Side-chain swaps in a nanobody against an M1 family aminopeptidase

A lone arginine stood out among the acidic and uncharged residues of a mostly helical site on the target, an M1 family aminopeptidase from Micrococcales. All structures and effects on binding described here came from computational prediction, with nothing measured at the bench.

The target sequence, possibly one domain of the enzyme, was: MSPQRWADIWLNEGWATYAAHLWREHRGTTTAQAEFDAVMAVPADDEFWDVVVADPGAEHLFADAVYDRGAATLHALRTKIGDEAFFALAKQWVARHDDGTASTADFEALAEEVAGQDLGHFFDVWVRTPGKPTDW

The starting nanobody, numbered sequentially rather than by an antibody scheme, was: QVQLVEYGGGSVQAGGYLRLSCVASGSSIRILLMGWYRQAPGKERELVASIISGGKTYYADSVKGRFTISRDNAKNTVYLQMNSLKPEDTAVYYCAARPLGGGFELYWGQGTQVTVSS

Co-folded model of the target and the binder:
């Protein structure tokens, strides 16, 4: 993976993490909301929130934020656009991802198309800005 | 590297109570979620109750109103107060923890037997 694609690794790792949460929910061992709530319980002054997920730098490439904030971003998006739009987005994203070219900008554009709403602020807050999201 | 040890299992008559505890230890690992699971002979392991570091709790429908989960973050300890016990609560009870940064990994204790006789 080139250095330019490091900014997009959160998509792969966030989806892998969130898919595991969904699988555990299906099996009855946890819920996606409980996992989201657990991440959101991390205090705002914790260093967990310092990493910009779409620009983690080499030393933070595999940091907690790439996995756990990435999964939380997907769950927050699900609650914002609703299950119908979210799972339609997931299906279309998997189809596009199979060609091996996938960026944060591509995902954002697809999410806006599927949901029929502007999600620029959402993605700014969750993946391009440090700090604990409070309004998205 | 999280190690979990359960305490408090045993035998009790139906209608009785037990209190389980689980101590998490290991290097400076922040634990986002702790919980209790149980497995009866011939059945799959199921969630009983879980609690996040912020205190919010989640319960299986089968134990709501009878069991209470609580957590002492300073001691990395989770508790399960089990009241109004029934024979169908008989199982091995496992403590589990999900550390920050573990993604999809759960750490498990060795389990403690709870037996409820009629």
């Amino acid at each position: 993976m080139s250095p330019q694609r490091w900014a997009d690794i959160w998509l792969n790792e966030g989806w892998a993490t969130y898919a595991a949460h969904l699988w555990r929910e299906h099996r009855g061992t946890t819920t996606a909301q409980a996992e989201f709530d657990a991440v959101m319980a991390v205090p705002a002054d914790d260093e967990f929130w310092d990493v910009v997920v779409a620009d983690p730098g080499a030393e933070h490439l595999f940091a907690d934020a790439v996995y756990d904030r990435g999964a939380a971003t997907l769950h927050a998006l699900r609650t914002k656009i609703g299950d119908e739009a979210f799972f339609a987005l997931a299906k279309q994203w998997v189809a596009r991802h199979d060609d091996g070219t996938a960026s944060t900008a591509d995902f954002e554009a697809l999410a806006e198309e599927v949901a029929g709403q502007d999600l620029g602020h959402f993605f700014d807050v969750w993946v391009r800005t440090p700090g604990k999201p409070t309004d998205w | 590297q999280v190690q979990l040890v359960e305490y408090g299992g045993g035998s009790v008559q139906a209608g009785g109570y037990l209190r389980l505890s689980c101590v998490a230890s290991g290097s400076s690992i922040r634990i986002l979620l702790m919980g209790w699971y149980r497995q009866a002979p011939g059945k799959e392991r199921e969630l009983v109750a879980s609690i996040i570091s912020g205190g919010k709790t989640y319960y299986a429908d089968s134990v709501k109103g009878r069991f209470t989960i609580s957590r002492d973050n300073a001691k990395n300890t989770v508790y399960l107060q089990m009241n109004s016990l029934k024979p169908e609560d008989t199982a091995v009870y496992y403590c589990a923890a999900r550390p920050l940064g573990g993604g999809f990994e759960l750490y498990w204790g060795q389990g403690t037997q709870v037996t409820v006789s009629s």

That arginine, target R24, lay close to binder R98, which formed salt bridges with target E35 and D68. The binder's CDR1 reached target A38, D46 and D64, its CDR2 lay along target A34, D37 and A38, and its framework met target T29. This nanobody was the first working design.

Owing to I52T, the predicted complex strengthened greatly. In CDR2, threonine rested against target D37 and A38 just as isoleucine had, while binder L33 gained contact with target A38 and binder K56 settled against target D37. A smaller, more polar side chain may have let the loop sit closer beside the aspartate. This mutant became the working design.

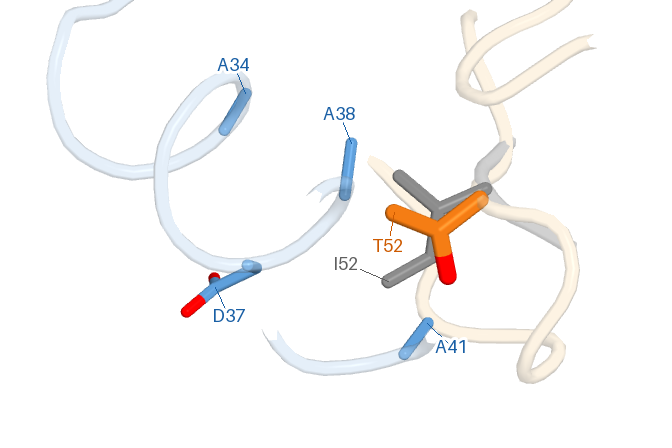
I52T is shown with the old side chain in gray, the new in orange, and target A34, D37, A38 and A41 in blue. These views use one predicted model apiece and draw its polar contacts as dashes; the description keeps to bonds found in a majority of the models.

The R30I and L33P mutant fell far short of the working design in predicted binding. In CDR1, R30 had paired with target D46 and L33 had touched target A38, but the mutant could not be placed reliably. The lost charge, proline's constraint on the backbone, or both could have been responsible.

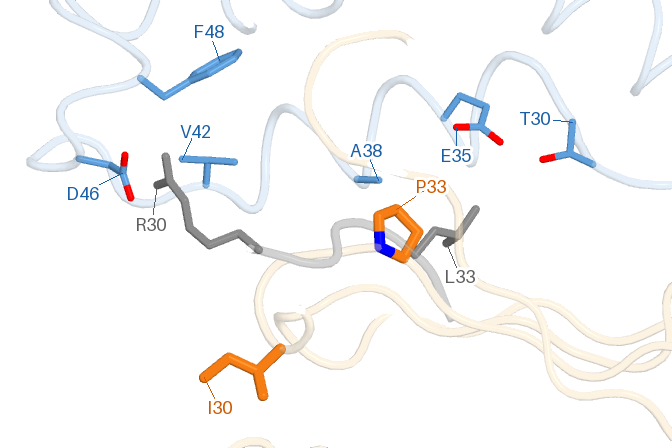
R30I and L33P are overlaid on the earlier pose, near target E35, A38 and D46.

Given L32T, modelled binding dropped sharply. The CDR1 leucine had leaned on target A38, and with threonine no dependable arrangement emerged. A shorter, polar side chain probably covered this nonpolar spot poorly.

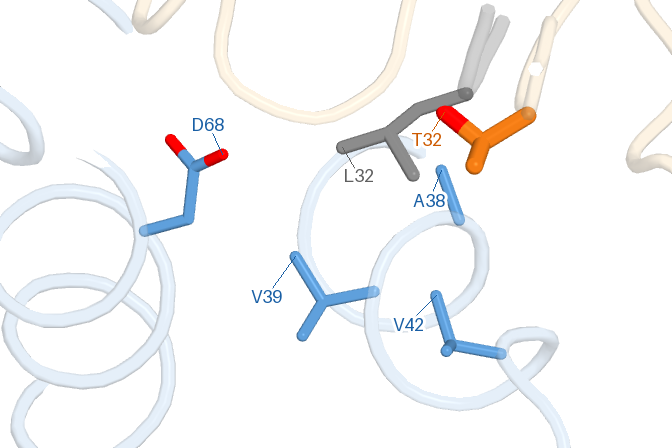
L32T is shown with target A38, V39 and V42.

As a result of L33Y and R98K, much predicted affinity was lost. The tyrosine kept leucine's contact with target A38 and added a hydrogen bond to target E35. In CDR3, however, lysine only grazed target D68, where arginine had bridged both E35 and D68. Keeping a positive charge near target R24 without those partners may have been costly, though neither swap was tested alone.

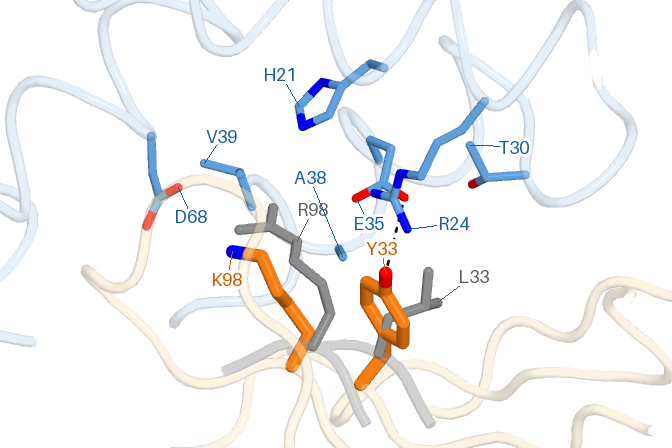
L33Y and R98K are shown with target R24, E35, A38 and D68.

K56N against the working design gave a large advantage in computed binding to the working design. The CDR2 lysine had lain against target D37 and formed a salt bridge with it, whereas the mutant had no trustworthy placement. Asparagine is shorter and neutral, which suggested that reach, charge or both mattered here.

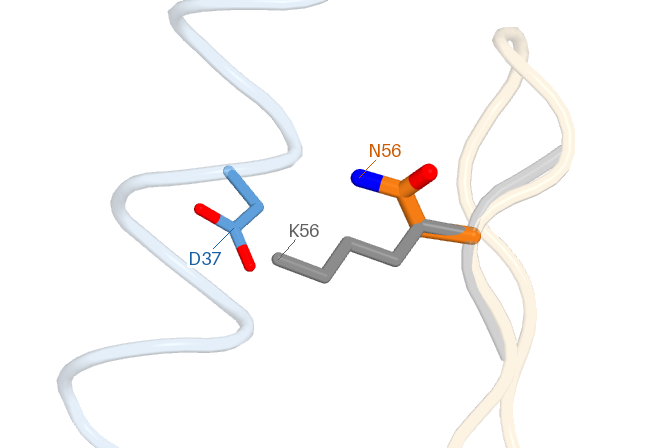
K56N is shown beside target D37.

Once L32V and L100R were introduced, the binder was predicted to hold the target far more loosely. Binder L32 had met target A38, and L100 in CDR3 had met target F48 and D64. Shortening one leucine and replacing the other with a charged residue may have spoiled the packing, but the mutant's position was too uncertain to tell.

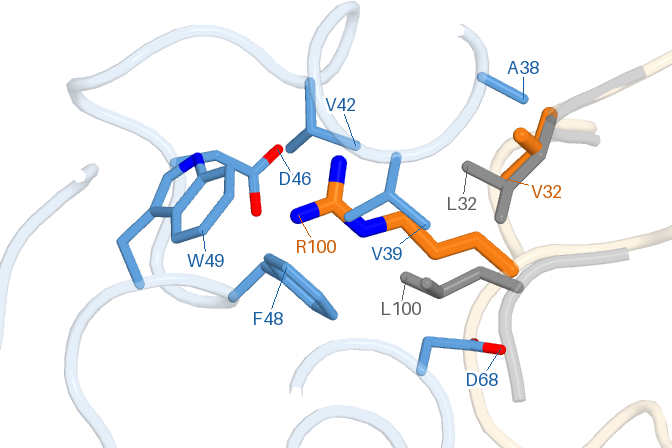
L32V and L100R are overlaid on the earlier pose, near target A38, V42, F48 and D68.

Owing to S53M and R98H, the modelled complex weakened greatly. In CDR2, serine had only brushed target A41, while methionine reached both A41 and V42. Histidine at 98 kept a hydrogen bond to target E35 but gave up arginine's salt bridges. That loss may have outweighed the added contacts, which included a salt bridge from binder R30 to target D64.

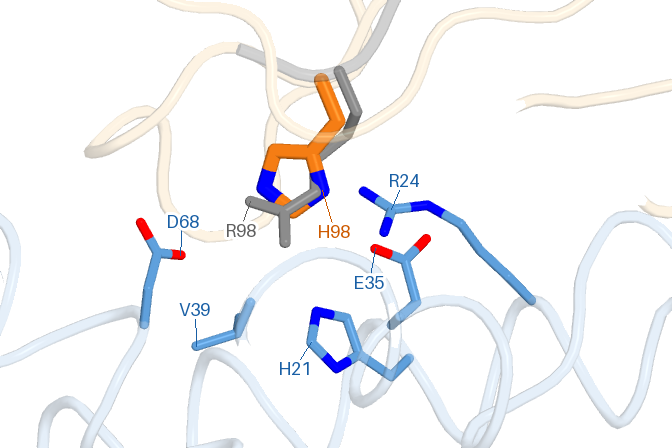
R98H is shown with target R24, E35 and D68.

The G101I mutant underperformed the working design in predicted binding by a wide margin. The CDR3 glycine had made a backbone hydrogen bond to target D68. Isoleucine lost that bond and merely skimmed target D64 and D68. A branched hydrocarbon probably suited these aspartates poorly.

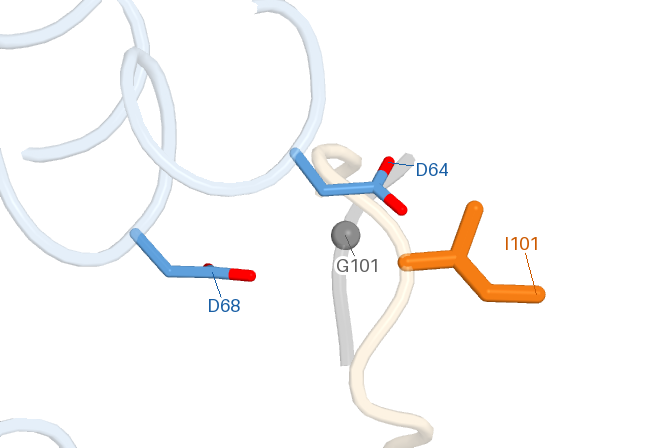
G101I is shown with target D64 and D68.

Given T52G and G103L, computed binding fell steeply. Glycine at 52 gave up threonine's contacts with target D37 and A38, while leucine at 103 reached target Y67 from a CDR3 position that had lacked a steady partner. Removing the side chain at 52 may have left a gap, although stiffening CDR3 could also have contributed.

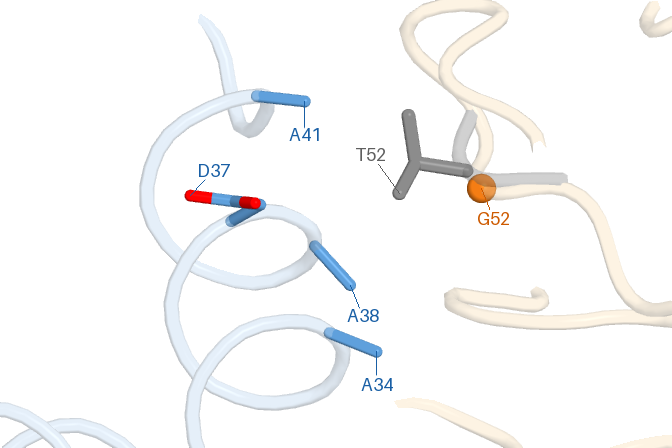
T52G is shown with target A34, D37, A38 and A41.

As a result of L32M, a great deal of predicted affinity was lost. Leucine had sat against target A38, and the methionine mutant found no convincing placement. Since methionine is also nonpolar, leucine's branched shape appeared to matter. The working design still carried only I52T.

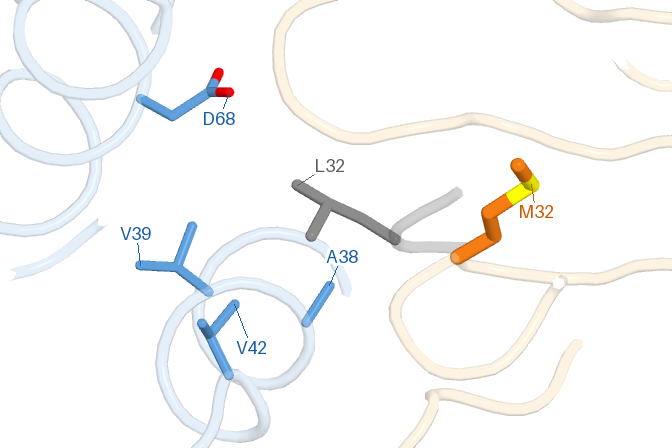
L32M is shown with target A38, V39 and V42.

G54A with R98F, set against the working design, gave the advantage in predicted binding to the mutant. In CDR2, alanine turned a glancing contact with target A41 into closer packing. Phenylalanine traded arginine's salt bridges for contact with target T30 and E35 and removed the like charge beside target R24, which gained a hydrogen bond to the backbone of binder G103. Binder L33 and L47 lost touch with target A38 and T29, respectively.

A large neutral ring may have relieved repulsion while supplying packing that lysine and histidine had not, though the credit could not be divided between the swaps. Both were carried forward.

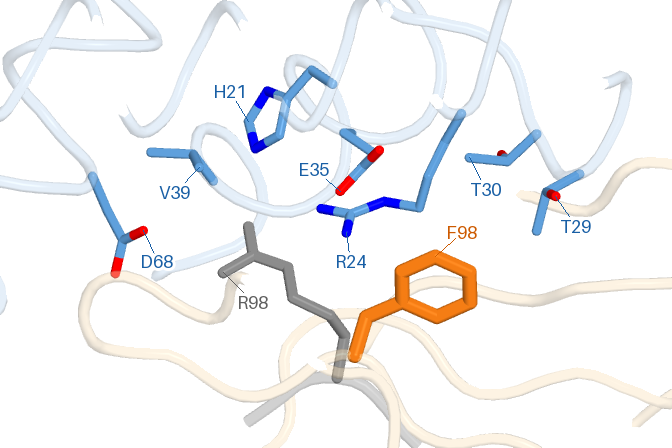
R98F is shown with target R24, T29, T30, E35 and D68.

Once G101K and F104K were introduced, the binder was predicted to hold the target more tightly. Unlike isoleucine, lysine at 101 preserved the backbone hydrogen bond to target D68. It also lay along target D64 and Y67, formed a salt bridge with D64 and hydrogen-bonded to the backbone of target F62. A flexible, positively charged chain plausibly suited this acidic patch.

Further along CDR3, F104K exchanged contact with target A16 and A20 for a backbone hydrogen bond to target R24. Binder R30 and L32 gained target D64 and V42, respectively, while binder L100 left target F48 and D64. Both swaps entered the working design, their separate effects unknown.

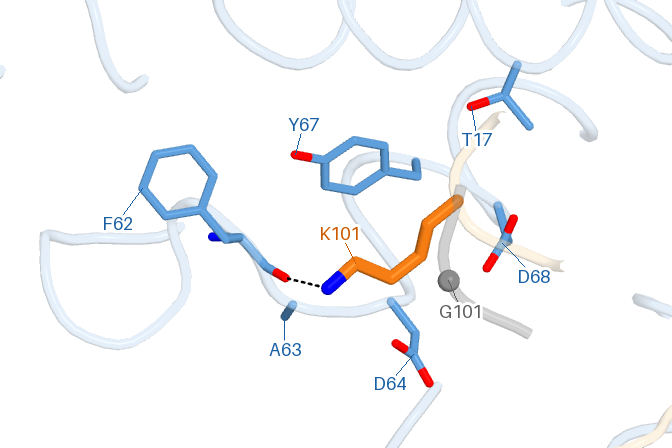
G101K is shown with target F62, D64, Y67 and D68.

Owing to Y58F and L106K, the predicted complex weakened severely and had no reliable geometry. Y58 in CDR2 had touched target A34 and hydrogen-bonded to target D37, while L106 in CDR3 had rested on target R24 and T29. Phenylalanine lacks the hydroxyl for that bond, and lysine would bring a like charge toward the arginine, so either could have hurt.

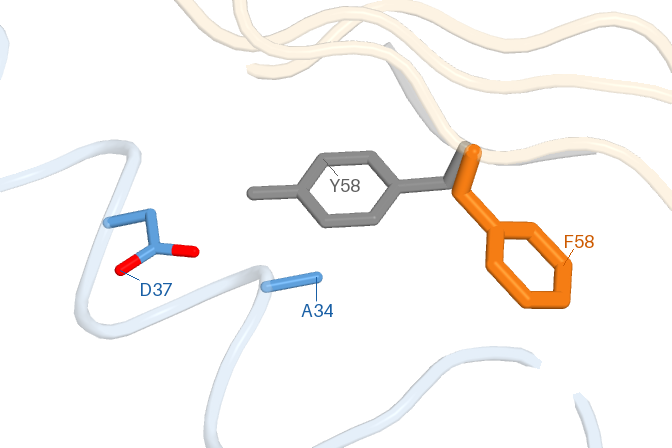
Y58F is overlaid on the earlier pose, beside target A34 and D37.

The Y58E and L106D mutant trailed the working design badly in modelled binding and could not be positioned with confidence. Glutamate would replace a hydrogen bond to target D37 with likely repulsion. Aspartate might have attracted target R24, but it lacked the nonpolar surface that leucine had offered that residue and target T29.

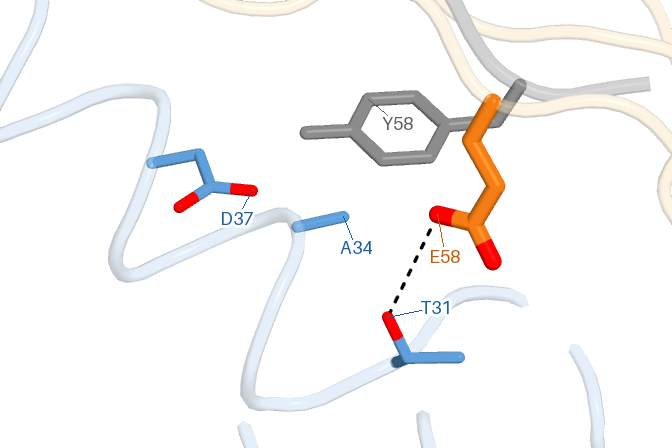
Y58E is shown with target T31, A34 and D37.

Given P99G, predicted binding dropped sharply. The CDR3 proline had only brushed target R24, and glycine made no lasting contact, so direct contacts explained little. Nearby, however, binder F98 left target E35, binder K104 lost its bond to target R24, and binder L106 left target T29. Proline's rigidity had probably held the loop in shape.

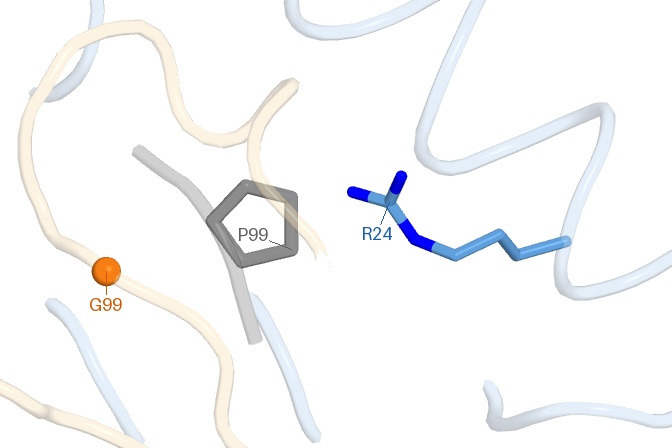
P99G is shown beside target R24.

As a result of L33V and G102A, much computed affinity was lost, and the mutant's placement was uncertain. Binder L33 had by now been touching target E35, and G102 in CDR3 had made a backbone hydrogen bond to target T17. Valine may have been too short, or alanine may have disfavored the backbone shape needed for that bond.

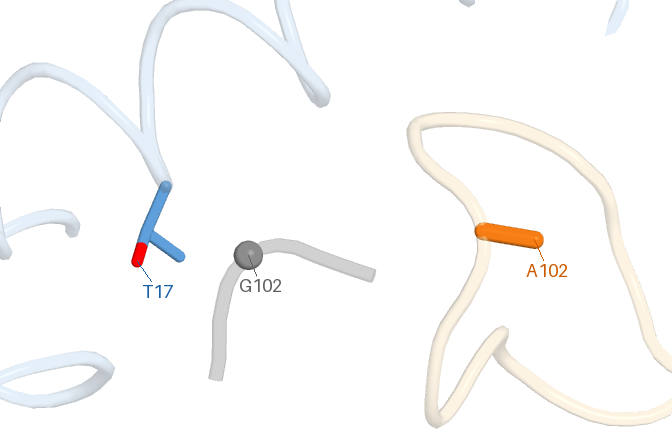
G102A is overlaid on the earlier pose, beside target T17.

P99E with G102H, set against the working design, left the working design far ahead in predicted binding. Glutamate lost proline's faint contact with target R24, and histidine met target Y67 in place of glycine's bond to target T17. Binder K101 also lost its bond to target F62, and binder R30 its bridge to target D64. Replacing a proline and a glycine together probably reshaped CDR3.

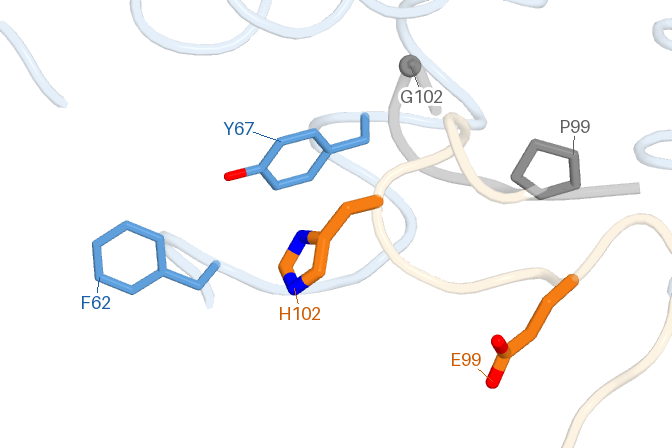
P99E and G102H are shown near target F62 and Y67, with the old binder overlaid on the new pose.

Once L32V and L106I were introduced, the binder was predicted to hold the target more loosely, a clear loss though not a large one. Valine kept target A38 but lost V42, and isoleucine kept target R24 but lost T29. Binder K101 also lost its bond to target F62 and its bridge to target D64, and binder F98 left target E35. Both new side chains branch nearer the backbone than leucine and may have lacked its reach.

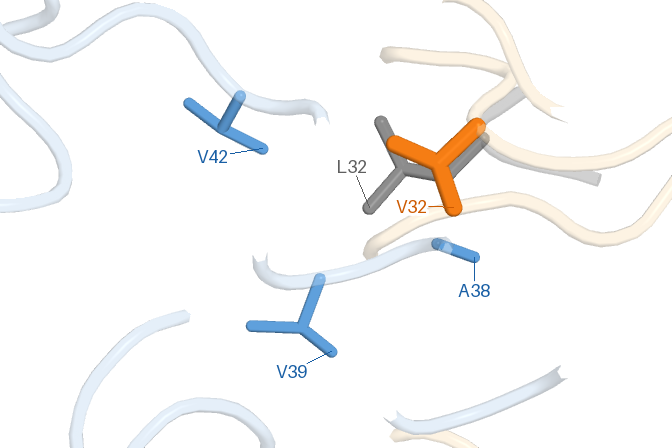
L32V is shown with target A38, V39 and V42.

The best design overall carried I52T, G54A, R98F, G101K and F104K. It had a confidently modelled interface and was predicted to bind far better than the starting nanobody.

Its sequence was: QVQLVEYGGGSVQAGGYLRLSCVASGSSIRILLMGWYRQAPGKERELVASITSAGKTYYADSVKGRFTISRDNAKNTVYLQMNSLKPEDTAVYYCAAFPLKGGKELYWGQGTQVTVSS

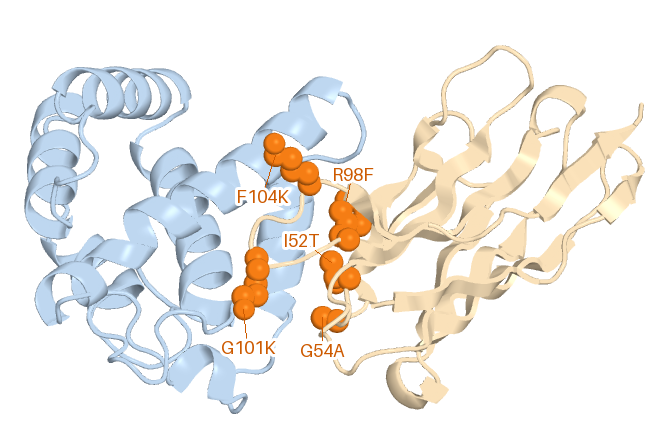
The whole final complex is shown with the target in pale blue, the binder in pale orange and the side chains changed from the start as orange spheres.

Along the target helix bearing A34, D37 and A38, the predictions favored closely fitted side chains. Single swaps supported leucine at binder position 32, threonine at 52 and lysine at 56, the last opposite target D37. Paired swaps pointed less directly to alanine at binder position 54, tyrosine at 58, leucine at 33 and arginine at 30, which faced target D46 and D64.

In CDR3, the predictions favored a neutral aromatic ring at 98 beside target R24 and a lysine at 101 reaching target D64, together with lysine at 104, although each arrived with another swap. They also favored keeping proline at 99, glycines at 102 and 103, and leucine at 106, in a loop whose backbone bonded to target T17, R24 and D68. They argued against replacing binder L32 even with similar residues, putting a branched hydrocarbon at 101, loosening the loop at 99, or giving up the polar bonds to target D37.